The starting design is a 69-residue, two-helix minibinder against a Butyrivibrio proteinase inhibitor I42 chagasin domain-containing protein.

Starting design: SEQEEEDEEEEEADARELARLRAELKELKKELKSGKGDKKKIIKEILRVAIAIEKVKNRRYYRRQRQQQ

Target: MKKVKSLIAILSIFMLITACGKSEPQTMTLSFESNHTTGYSWTATQNPELFTITDEYIENEHEEGMTGVGGQQVFLLLPNEQGTCEITFTYARSWEQTEADTTVSYTVEIDENKHIKVLSSKLAGGDDINSIPQIPNPVIE

Helix 2 lays Ile43, Leu47, Ala50 and Ile51 across target strands bearing Val74, Leu76 and Leu78. Helix 1 offers lysines and an arginine to the target's loops around Glu24 and Glu141. All structures and binding outcomes here are computed predictions, not experimental measurements. Each candidate is built from, and compared with, the best design so far, called the working design.

## Candidate 1

Binder Lys26 rests against target Glu24. What does Lys26Arg do?

Result: Predicted affinity is essentially unchanged. Arginine only grazes Glu24, suggesting that close packing here matters little.

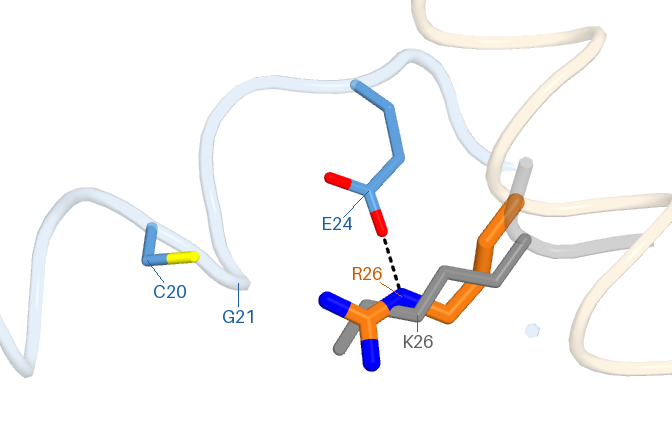
Lys26Arg, with the old side chain gray, the new one orange, and target Cys20, Gly21 and Glu24 blue. Dashes in these pictures mark polar contacts in a single prediction; the description keeps to bonds found in a majority of the models.

## Candidate 2

Binder Lys29 hydrogen-bonds to target Thr27 and the Glu141 backbone, and binder Asn58 to target Asn60 and the Glu61 backbone. How does Lys29Arg + Asn58Arg fare?

Result: It underperforms badly in silico. Arg29 keeps both bonds, but Arg58 merely brushes target Gln72, and the binder shifts. Losing asparagine's bonds may contribute.

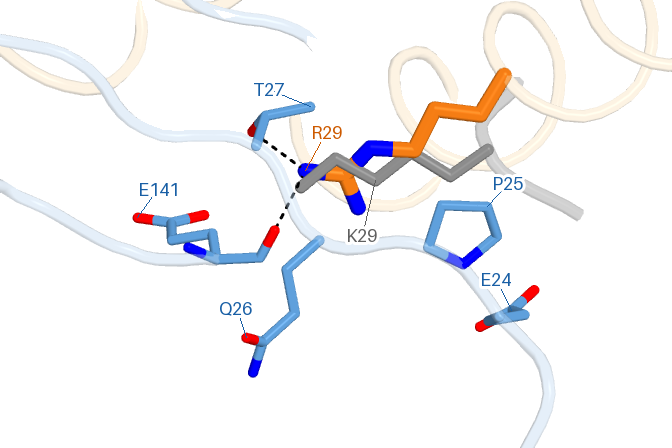
Lys29Arg beside target Glu24, Pro25, Thr27 and Glu141.

## Candidate 3

Binder Leu47 touches target Thr54 and Leu76, while Ile51 covers target Glu56 and Val74. What follows from Leu47Phe + Ile51Arg?

Result: Predicted affinity decreases sharply, and the binder cannot be placed reliably. Extra bulk, a charge over nonpolar surface, or both may be responsible.

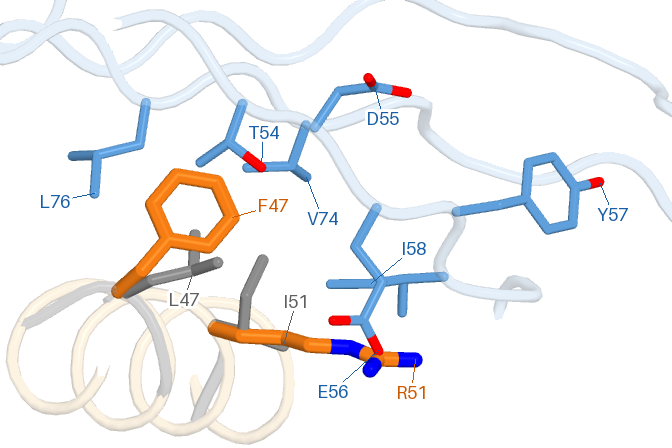
Leu47Phe + Ile51Arg laid onto the earlier pose, near target Thr54, Glu56, Val74 and Leu76.

## Candidate 4

Binder Asn58, on helix 2, hydrogen-bonds to target Asn60 and Glu61. What about Asn58Leu alone?

Result: The replacement is predicted to impair binding. Leucine finds no lasting partner, probably because its side chain cannot form hydrogen bonds.

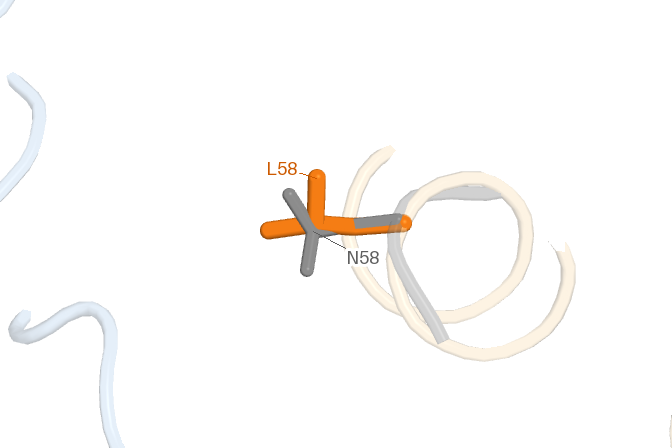
Asn58Leu, with the old binder laid onto the new pose and no target residue close enough to draw.

## Candidate 5

On helix 1, Glu31 has no regular target contact, and Lys33 hydrogen-bonds to the backbone of target Ser23. What does the charge swap Glu31Lys + Lys33Glu do?

Result: It outperforms the start in silico and becomes the working design. Lys31 stays free, while Glu33 meets target Pro25. The binder shifts, bringing Leu25 against target Glu141 and giving Lys29 a salt bridge with target Glu24. This reseating may explain the gain, though neither replacement can be credited alone.

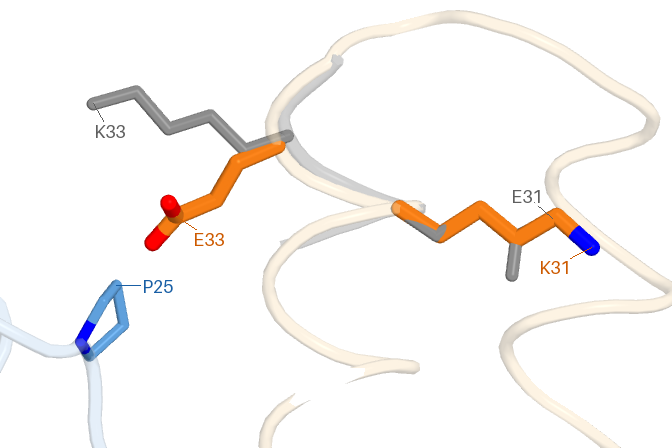
Glu31Lys + Lys33Glu with target Pro25, the old binder laid onto the new pose.

## Candidate 6

On helix 2, Ile46 now touches target Leu76, and Ile51 touches target Ile58 and Val74. How does Ile46Trp + Ile51Leu compare?

Result: Predicted affinity decreases greatly. Trp46 reaches target Thr27 and Leu78, and Leu51 meets target Glu56 and Val74. The binder moves and loses its Lys29 salt bridge, so the new shapes may fit only at their neighbours' expense.

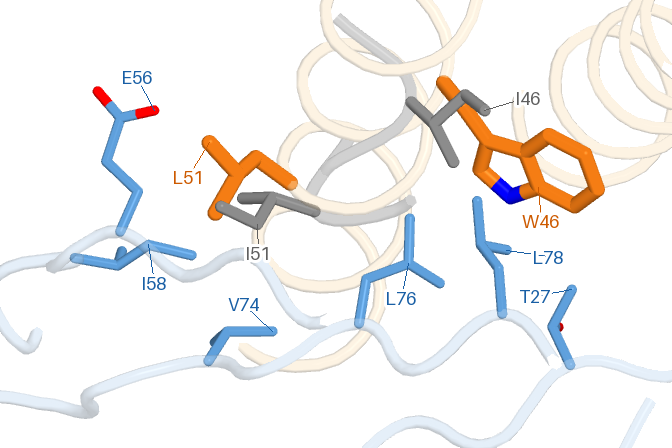
Ile46Trp + Ile51Leu among target Thr27, Glu56, Ile58, Val74, Leu76 and Leu78.

## Candidate 7

Binder Ile51 sits against target Ile58 and Val74. What happens when Ile51Val removes one carbon?

Result: The candidate underperforms by a wide margin in silico. Valine only skims target Glu56, Ile58 and Val74, suggesting that this patch needs isoleucine's reach.

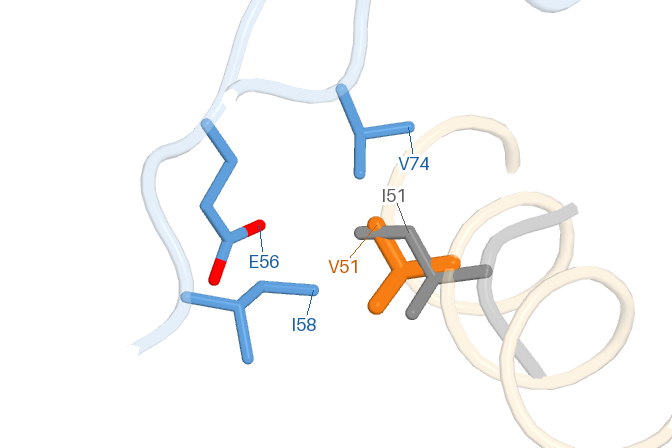
Ile51Val facing target Glu56, Ile58 and Val74.

## Candidate 8

Binder Leu47 lies on target Asp55, Glu56 and Leu76, while binder Arg60 has no stable partner. What does Leu47Ala + Arg60Pro do?

Result: The pair is predicted to impair binding severely. Ala47 touches target Val74 in a shifted pose, and helix 1 loses loop contacts. Alanine may leave a gap, and proline may distort helix 2.

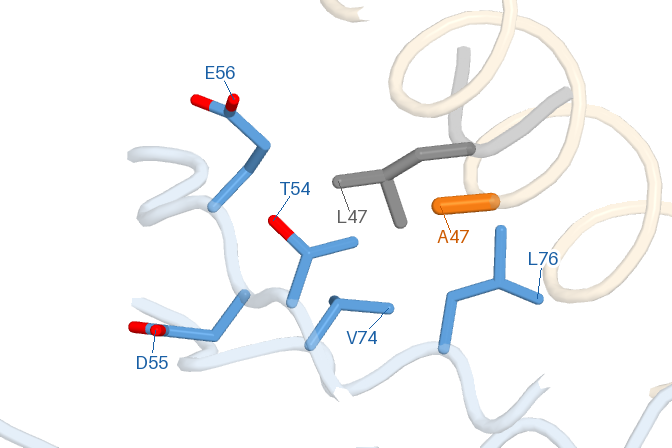
Leu47Ala near target Thr54, Asp55, Glu56, Val74 and Leu76.

## Candidate 9

Binder Lys29 forms a salt bridge with target Glu24 and bonds to the backbones of Pro25 and Glu141. How does Lys29Arg fare alone?

Result: Predicted affinity decreases. Arginine keeps those bonds and also touches target Thr27. Binder Lys26 gains a salt bridge while Glu54 loses a hydrogen bond, so the contacts offer no clear explanation.

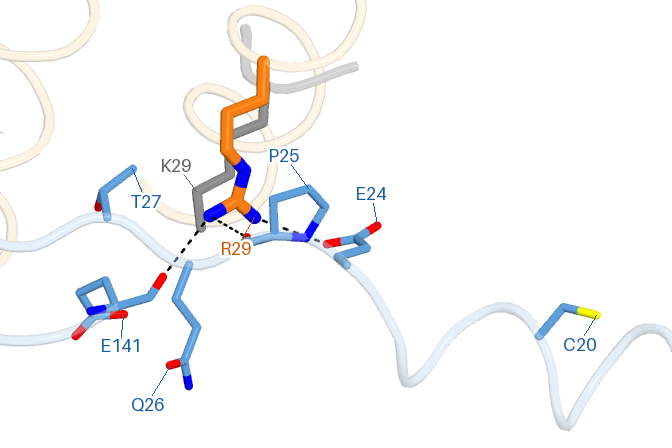
Lys29Arg among target Glu24, Pro25, Thr27 and Glu141.

## Candidate 10

Binder Ala15 makes no lasting target contact, and Ile46 leans on target Leu76. What comes of Ala15Leu + Ile46Met?

Result: Predicted affinity increases, and both replacements join the working design. Leu15 stays unengaged, while Met46 settles on target Leu78. Flexible methionine may suit this nonpolar surface, although Leu15 could help indirectly.

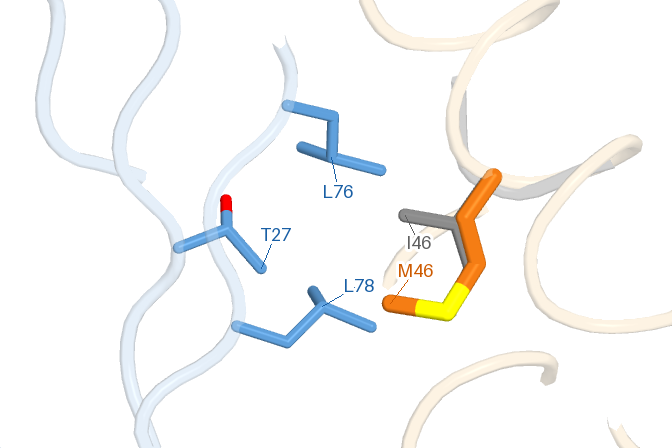
Ile46Met beside target Thr27, Leu76 and Leu78.

## Candidate 11

Binder Ile43 touches target Thr54 and Leu78, and Leu47 spans target Thr54, Asp55, Glu56 and Leu76. What does Ile43His + Leu47Glu do?

Result: It underperforms in silico. The binder docks differently, with His43 against target Pro25, Leu78 and Pro79, and Glu47 hydrogen-bonded to target Thr52. Glutamate may be repelled by the acidic residues that leucine covered.

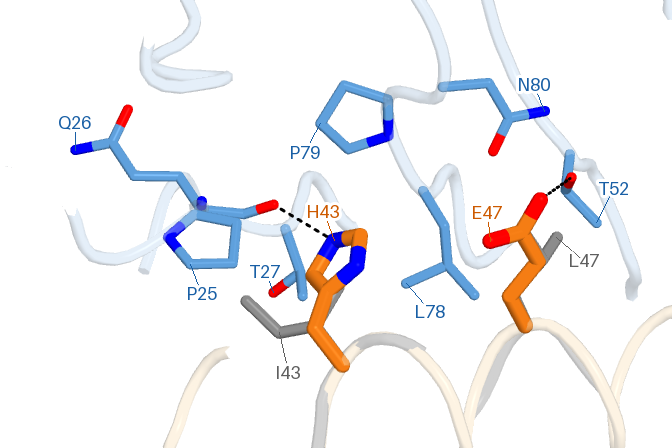
Ile43His + Leu47Glu near target Pro25, Gln26, Thr52, Leu78 and Pro79, the old binder laid onto the new pose.

## Candidate 12

Binder Glu54, on helix 2, hydrogen-bonds to target Ser31. How does Glu54Leu compare?

Result: It is predicted to improve binding and is carried forward. Leucine nestles against target Thr29, Val74 and Val139. Covering this largely nonpolar patch is probably worth more than the hydrogen bond.

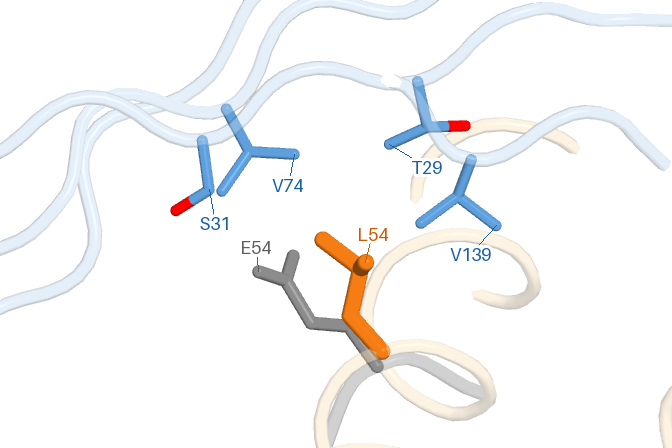
Glu54Leu among target Thr29, Ser31, Val74 and Val139.

## Candidate 13

Binder Leu47 covers target Thr54 through Glu56 and Leu76, while Ala50 grazes target Thr29 and Leu76. What follows from Leu47Gln + Ala50Glu?

Result: Predicted affinity decreases steeply, and no dependable pose emerges. Burying polar groups near target Leu76 is probably costly.

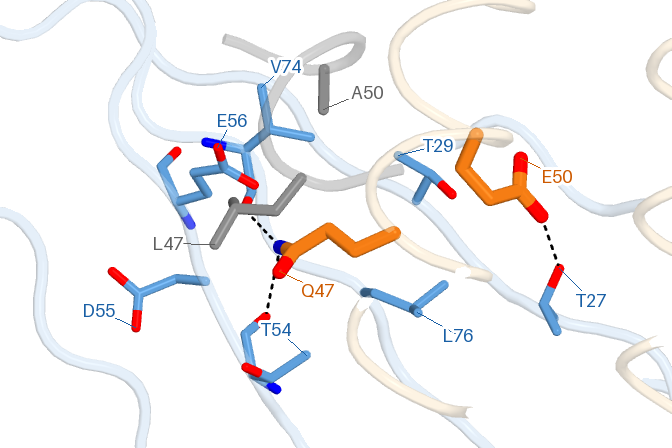
Leu47Gln + Ala50Glu with target Thr29, Thr54, Asp55, Glu56 and Leu76.

## Candidate 14

Binder Glu45, on helix 2, has no consistent target partner. What does Glu45Lys do?

Result: It performs about equally in silico and is not kept. Lysine also stays free, and a new salt bridge from binder Arg48 to target Glu56 apparently adds little.

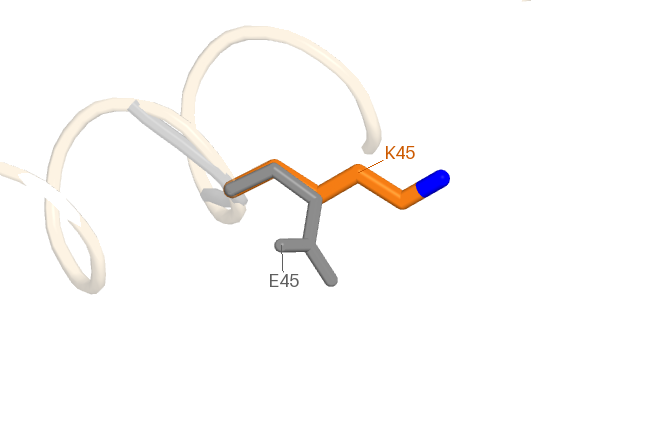
Glu45Lys, with no target residue close enough to draw.

## Candidate 15

Binder Glu33 rests on target Pro25, and Leu54 on target Thr29, Val74 and Val139. How does Glu33Lys + Leu54Arg fare?

Result: The pair is predicted to impair binding. Lys33 has no settled partner, and Arg54 lies against target Ser31 instead of the nonpolar patch. Either loss could matter.

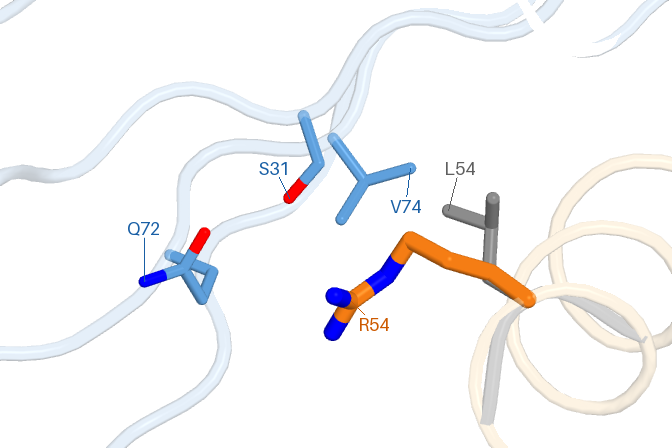
Leu54Arg near target Ser31, Gln72 and Val74, the old binder laid onto the new pose.

## Candidate 16

Binder Ala50 lightly touches target Thr29 and Leu76. What does Ala50Ser change?

Result: Predicted affinity holds about level, so the working design stands. Serine makes the same glancing contacts, probably because it is similarly small.

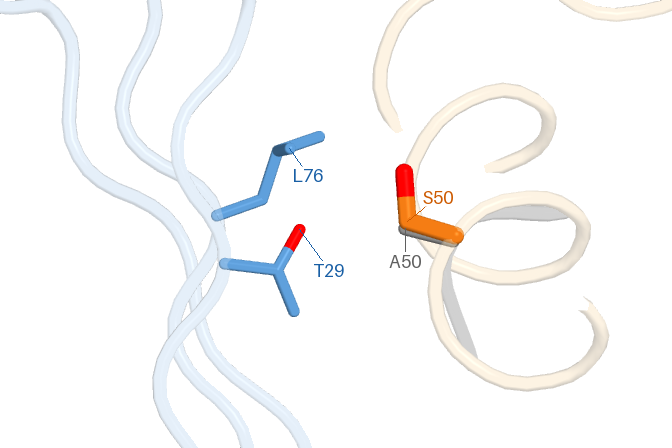
Ala50Ser beside target Thr29 and Leu76.

## The final design

The best design carries Ala15Leu + Glu31Lys + Lys33Glu + Ile46Met + Glu54Leu. It far outperforms the start in silico, with a confidently predicted interface.

Final design: SEQEEEDEEEEEADLRELARLRAELKELKKKLESGKGDKKKIIKEMLRVAIAILKVKNRRYYRRQRQQQ

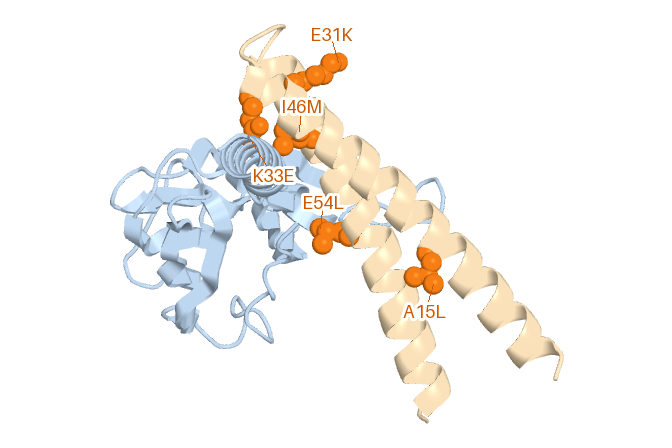
The final complex, with the target pale blue, the binder pale orange and the replaced side chains as orange spheres.

The predictions favor a nonpolar face on helix 2, made of Ile43, Met46, Leu47, Ile51 and Leu54, over the target's Val74, Leu76 and Leu78 and their neighbours. The clearest evidence supports isoleucine over valine at binder position 51 and leucine over glutamate at 54. Every candidate replacing Leu47 underperforms, though each carries a second replacement. Position 50 accepts a small alanine or serine.

Around this face, the predictions favor polar partners: binder Arg22 and Lys57 for target Glu141, and lysine rather than arginine at 29 for target Glu24. They also favor keeping the binder's Asn58 and its Lys31 and Glu33 pair. They argue against shortening the central nonpolar side chains and, on evidence from paired replacements only, against charges or large aromatics within that face or proline in helix 2.